# Reshaping a minibinder against the Hpr regulator

The target was the MarR-type helix-turn-helix domain of Hpr, a transcriptional regulator from Bacillus licheniformis. Its binding site was a broad, mostly helical surface where aromatic and aliphatic side chains lay among polar and charged ones.

Target sequence: ALLFSQRMAQLSKALWKSIEKDWQQWIKPYDLNINEHHILWIAYQLNGASISEIAKFGVMHVSTAFNFSKKLEERGYLEFSKKLNDKRNTYIQLTPKGEEVFLKILESYDPTRNAVLKGAQPLHQLYGKFPEIVEMMSIIRHIYG

Starting binder sequence: NDEDDEDLSEEEIQKRAMEYFMKQADQLLEVADKKGASEEEKMGIVLTILVMMAGFFMYSQNQ

Computed backbone of the complex, before any changes:
């Protein structure tokens, strides 16, 4: 039981690194790193976000969220609102330019280059299947409700 | 108000996180559909989102 839990943690870390590599390749033409793109995405989806929300959803330190948000502001992609005293009450919103670039990046996504799917191809060729569709459908139901 | 930063937002953080991941998946699936993606490619997107959710969940538990 504990060995299974430990193996799942190791797999998650390895899969995350693969996802990060694919993600970086996707956004490379836009001169953004993953944290910057994640900030744009969070701010877009939440129609503005606090620095605290960005840090939590982006899995990054509050100082990292603030520093990259400042860089994005300098590029004209977002703007700050409310006074900055301890970063908890700081909100950011995408500018029209930031929204435009976010949507352009989203439209450029190439589903054929998914690193996780490519990693599963040898198992498919050897065993004739991907992970069970029932398992995938169960996970989809959890996500979509 | 250190308590507000940790306790008050627990249920709300999880609710907003689910909303975020669901919308993220929808956005990527919509783009993939427009490009004629196969069911395998769509499964890749769903699996990617699940891994990201697992990372968020593990990060939240280790704080």
């Amino acid at each position: 039981a504990l060995l299974f839990s430990q193996r799942m943690a190791q797999l998650s870390k390895a899969l995350w690194k693969s996802i990060e590599k694919d993600w970086q390749q996707w956004i490379k033409p836009y001169d953004l790193n993953i944290n910057e793109h994640h900030i744009l995405w969070i701010a877009y989806q939440l129609n503005g976000a606090s620095i605290s929300e960005i840090a939590k959803f982006g899995v990054m330190h509050v100082s990292t969220a603030f520093n990259f948000s400042k860089k994005l502001e300098e590029r004209g992609y977002l703007e700050f609102s409310k006074k900055l005293n301890d970063k908890r009450n700081t909100y950011i919103q995408l500018t029209p330019k930031g929204e435009e670039v976010f949507l352009k990046i989203l439209e450029s996504y190439d589903p054929t280059r998914n690193a996780v799917l490519k990693g599963a191809q040898p198992l498919h060729q050897l065993y004739g299947k991907f992970p069970e569709i029932v398992e995938m459908m169960s996970i989809i139901r959890h996500i979509y409700g | 108000n250190d308590e507000d930063d940790e306790d008050l937002s627990e249920e709300e953080i999880q609710k907003r996180a689910m909303e975020y991941f669901m919308k993220q998946a929808d956005q990527l699936l919509e783009v993939a559909d427009k490009k004629g993606a196969s069911e395998e490619e769509k499964m890749g997107i769903v699996l990617t989102i699940l891994v990201m959710m697992a990372g968020f969940f593990m990060y939240s538990q280790n704080q």

The binder had 63 residues, with an acidic N-terminal loop and two helices. Helix 1 lay against target W41, Q45 and F57, while helix 2 reached target I19, W23 and M136. Each mutant was built on the current lead, the best design so far, and compared with it. All structures and binding effects described here were computed, and none came from an experiment.

## Y20N and Q24M

With Y20N and Q24M in helix 1, the mutant scored level with the starting design and was set aside. Binder N20 kept a hydrogen bond to target H38 but lost the ring's packing against W41, I42 and Q45. Binder M24 spread from target W41 to W23 and H38, possibly compensating as the pose shifted.

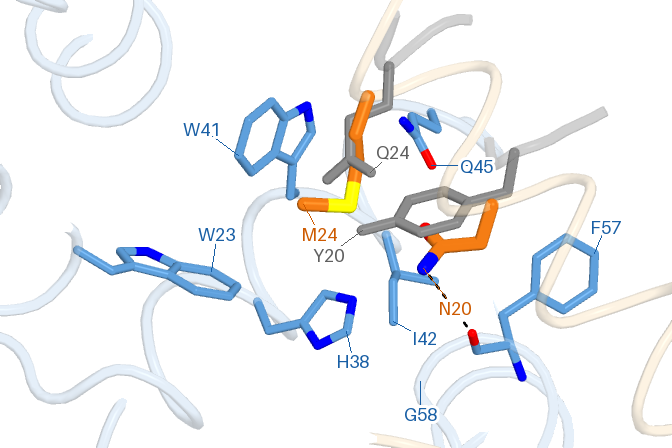
Y20N and Q24M, with old side chains in gray, new ones in orange, and target residues including W23, H38, W41 and F57 in blue. Here and below, any dashes link polar atoms that lie close in one sampled model; some don't hold up in repeat predictions, and the text doesn't count them.

## A17T, M53F and M58Y

Combining A17T in helix 1 with M53F and M58Y in helix 2 left predicted binding about the same. Binder T17 added target Y144, and F53 reached target V59, I140 and Y144 where methionine had no stable partner. However, binder Y58 only grazed target A9, and the shifted pose lost the salt bridge from binder R16 to target E53. The starting design remained the current lead.

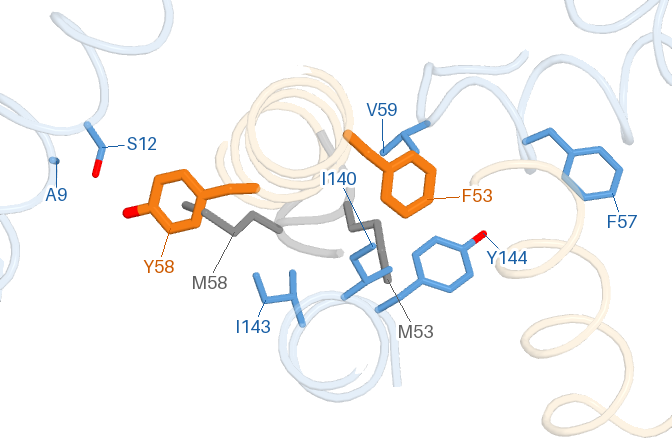
M53F and M58Y with target A9, V59, I140 and Y144.

## Q24G and M58D

Q24G and M58D brought neither a predicted gain nor a loss, and were not kept. Binder G24 retained little of glutamine's contact with target W41, and D58 let go of target A9. Neither original contact appeared essential in this background.

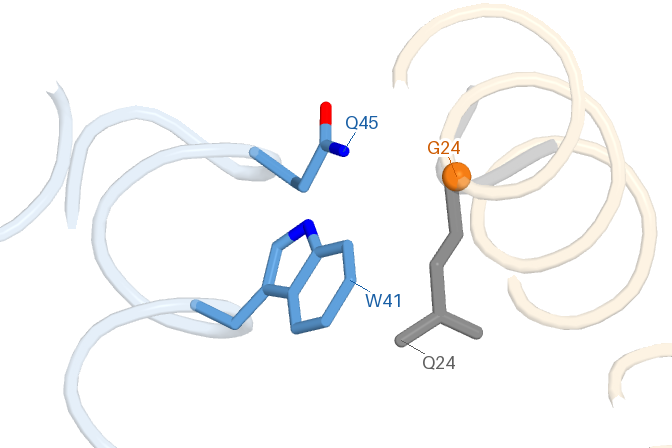
Q24G beside target W41 and Q45.

## A17G and M52Q

A17G in helix 1 and M52Q in helix 2 were predicted to boost binding, and both entered the current lead. Glycine loosened the contact with target F57, while binder Q52 rested against target W23 as methionine had. These contacts did not explain the gain, and neither substitution was tested alone.

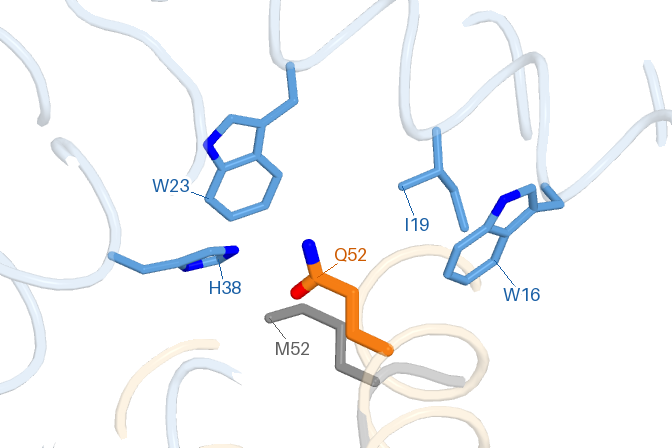
M52Q among target W16, I19, W23 and H38.

## I45W, T48M and Y59N

The modelled interface deteriorated sharply with I45W, T48M and Y59N, all in helix 2, and they were discarded. Binder W45 added hydrogen bonds to target Y109 and the P111 backbone. Yet M48 lost threonine's hydrogen bond to target N114 and its contact with W23, and binder N59 scarcely reached target V59. The binder's G44 backbone also lost its bond to target N114, so the added bulk may have disturbed the fit along this loop.

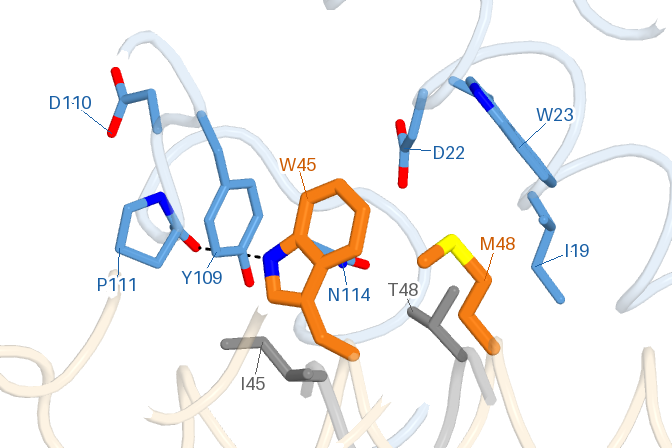
I45W and T48M with target I19, W23, Y109, P111 and N114.

## G44K and L47M

The helix 2 mutant carrying G44K and L47M scored on a par with the current lead, which stayed. Binder K44 still hydrogen-bonded to target N114 and added packing against L117. Binder M47 traded leucine's contact with target V116 for glancing ones, perhaps offsetting what lysine added.

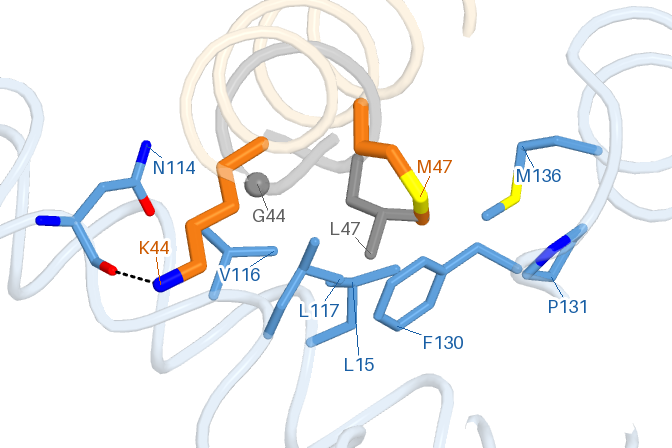
G44K and L47M near target N114, V116, L117 and M136.

## I13Q and V46L

I13Q in helix 1 and V46L in helix 2 produced a predicted loss and were dropped. Binder Q13 replaced packing against target K56 with a hydrogen bond, and binder L46 lost valine's contact with target I133. Hydrogen bonds compete with water, so the new one may have been poor compensation for nonpolar contact.

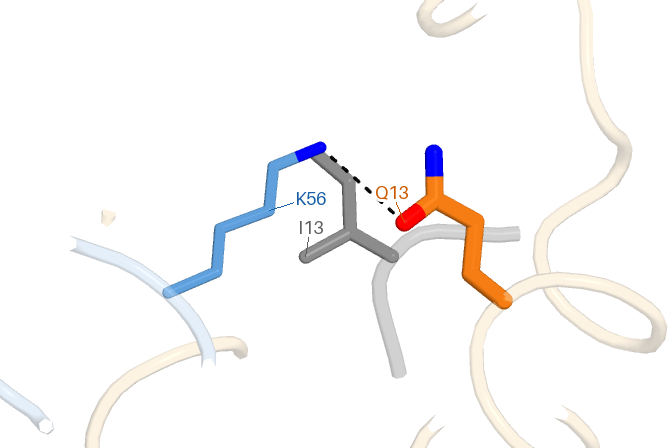
I13Q beside target K56.

## Q24S and M53F

The mutant pairing Q24S with M53F scored far below the current lead and was rejected. Binder S24 gained a hydrogen bond to target W41, and the side chain at 53 moved from target M137 to I140 and Y144. Meanwhile, binder Q27 lost its bond to target W41, and Q52 left target W23. Both M53F and a smaller residue at 24 had appeared in neutral mutants, so the damage may have depended on the combination or background.

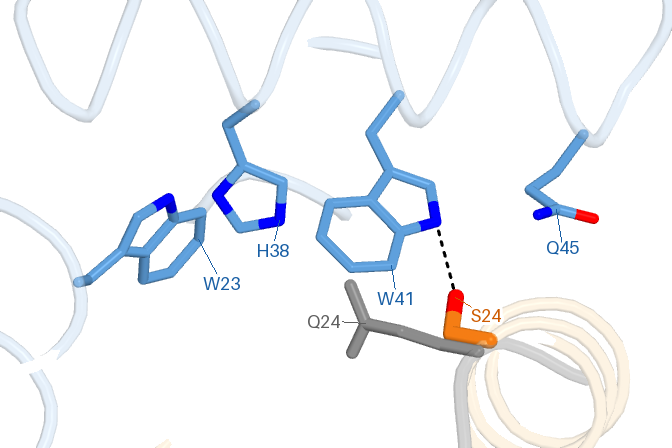
Q24S with target W23, H38, W41 and Q45.

## Y20F and Q52M

Predicted binding hardly changed with Y20F and the reversion Q52M, so the current lead kept Y20 and Q52. Binder F20 held target I42 and Q45 while exchanging W41 for target L46 and F57, suggesting that the hydroxyl was dispensable. Binder M52 still met target W23, and the level result cautioned against crediting the earlier gain to glutamine alone.

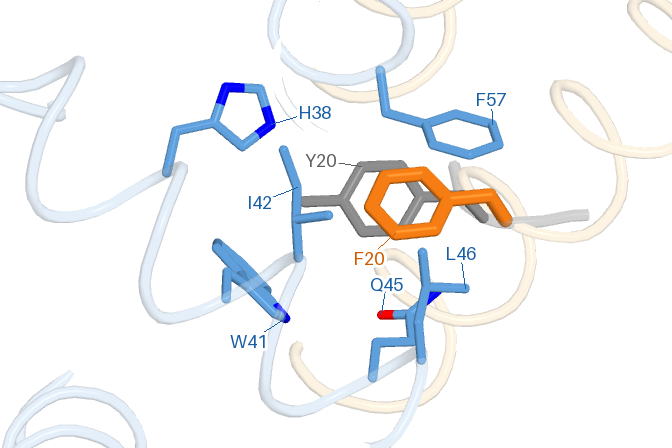
Y20F among target W41, I42, Q45, L46 and F57.

## K23V, K35L and E41T

K23V and K35L in helix 1, with E41T in helix 2, made no clear predicted difference and were left behind. Binder V23 largely withdrew from target Q45, and T41 moved from target P111 and T112 to Y109. Binder L35 swapped lysine's hydrogen bonds to the target backbone for packing against target L106 and E107. The pose shifted, apparently to a comparable fit.

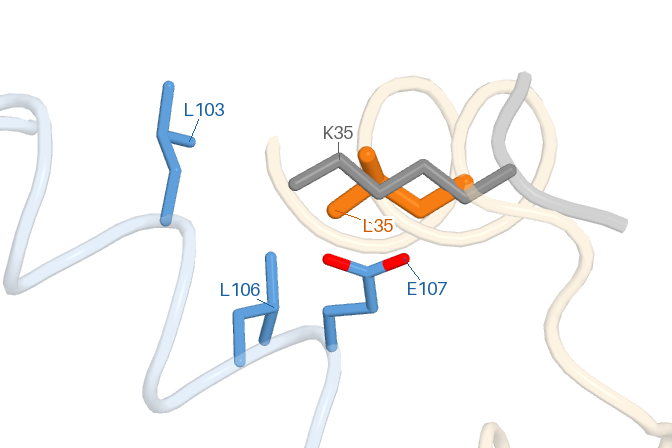
K35L near target L103, L106 and E107, with the old binder laid onto the new pose.

## Q24M and V31I

Together, Q24M and V31I in helix 1 were predicted to diminish binding, and neither was retained. Binder M24 touched target W23 as well as W41, while the larger I31 met the same target residues as valine, L106 and E107. Elsewhere, binder I13, Y20 and M22 lost packing against target K56, W41 and M137, respectively, suggesting a less well seated helix.

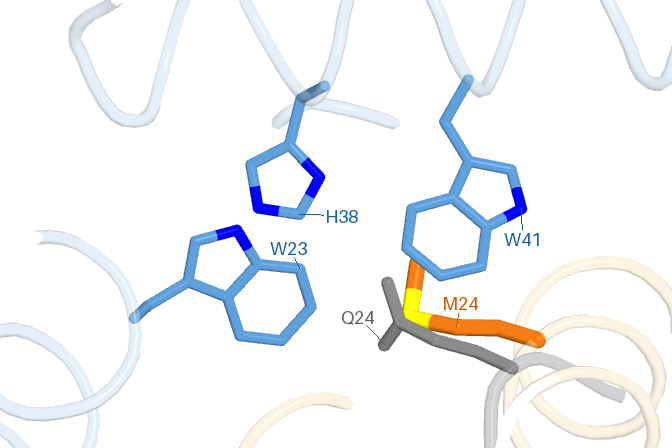
Q24M beside target W23, H38 and W41.

## I13Q and V51I

The mutant with I13Q and the helix 2 substitution V51I was predicted to bind worse, leaving the current lead in place. Binder Q13 again hydrogen-bonded to target K56 in place of packing. Binder I51 added target L15 to W16 and I19, but binder V46 and Q52 parted from target I133 and W23. Both mutants containing I13Q fared worse, which cast suspicion on it without isolating it.

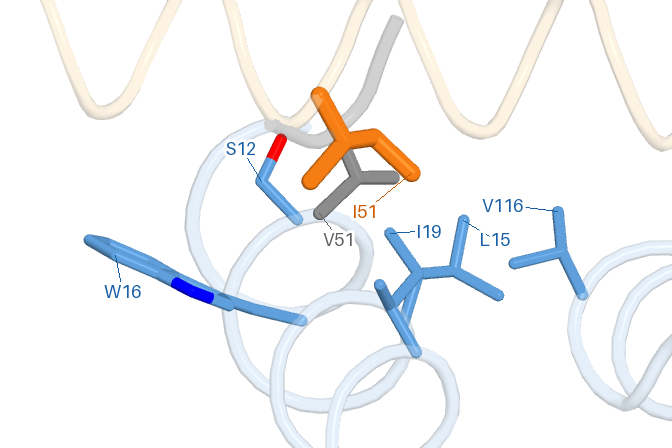
V51I with target L15, W16 and I19.

## D5I and K34R

The modelled interface improved with D5I in the N-terminal loop and K34R in helix 1, and both were carried forward. Neither old residue had a stable partner in the current lead. Binder I5 now nestled against target S52, E53, K56 and F57, and R34 formed a salt bridge with target E107. Isoleucine plausibly helped by covering nonpolar surface and removing a negative charge near target E53, though arginine's charge pairing could also have contributed.

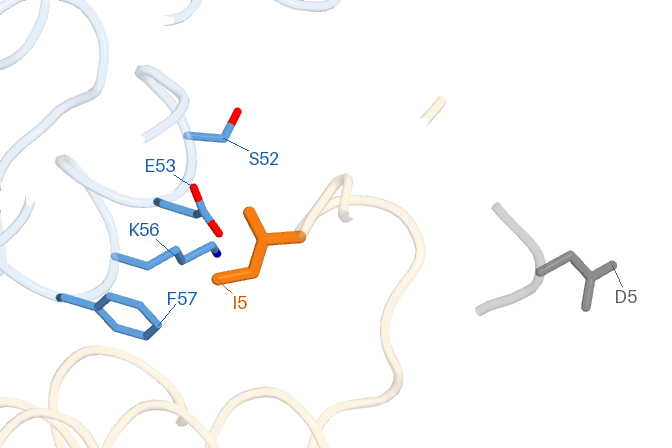
D5I with target S52, E53, K56 and F57, the old binder superimposed on the new pose.

## M18E, Q27M and G55R

M18E and Q27M in helix 1, with G55R in helix 2, gave a predicted gain, and all were kept. Binder E18 formed a salt bridge with target R141 where methionine had no lasting contact. Binder M27 gave up a hydrogen bond to target W41 and contact with L106, settling among target W41, Y44, Q45 and F102, a largely aromatic patch suited to a flexible, nonpolar side chain. Binder R55 lay against target W16, whereas glycine had only brushed target V59. Any of these changes could have contributed.

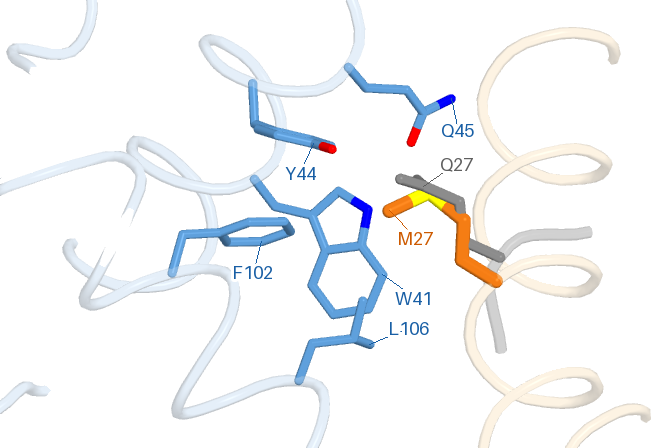
Q27M among target W41, Y44, Q45, F102 and L106.

## The final design

The best design carried D5I, A17G, M18E, Q27M, K34R, M52Q and G55R. It scored far above the starting design, and its interface was predicted with confidence.

Final binder sequence: NDEDIEDLSEEEIQKRGEEYFMKQADMLLEVADRKGASEEEKMGIVLTILVQMARFFMYSQNQ

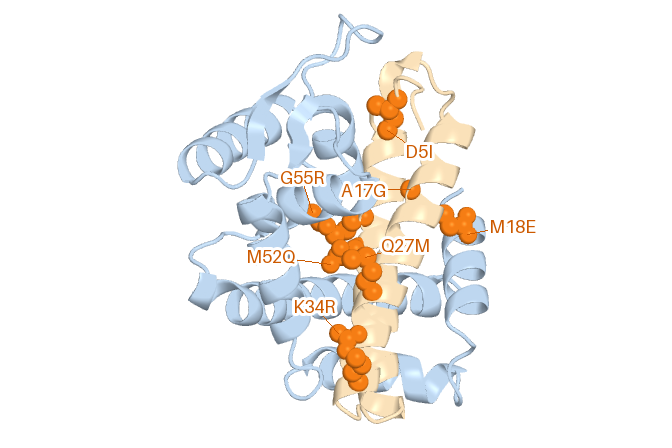
The final complex, with the target in pale blue, the binder in pale orange and the substituted side chains as orange spheres.

## What this target wanted from a binder

The predictions favored nonpolar packing supplemented by complementary charges. In the binder's loop and first helix, that meant isoleucines at 5 and 13 near target K56, an aromatic ring at 20 against target I42 and Q45, and methionine at 27 beside target W41. Position 20 also tolerated asparagine alongside Q24M. Glutamate at binder 18 and arginine at 34 matched target R141 and E107.

In helix 2, the favored design kept modestly sized I45, V46, T48 and V51, with Y59 against target V59 and arginine at 55 against target W16. Either glutamine or methionine at binder 52 could meet target W23.

The predictions argued against bulky residues at binder 45 and 48 combined with loss of the ring at 59, glutamine at 13, and the pairings Q24S with M53F and Q24M with V31I. Because substitutions always came in groups, these preferences were firmer for combinations than for single residues.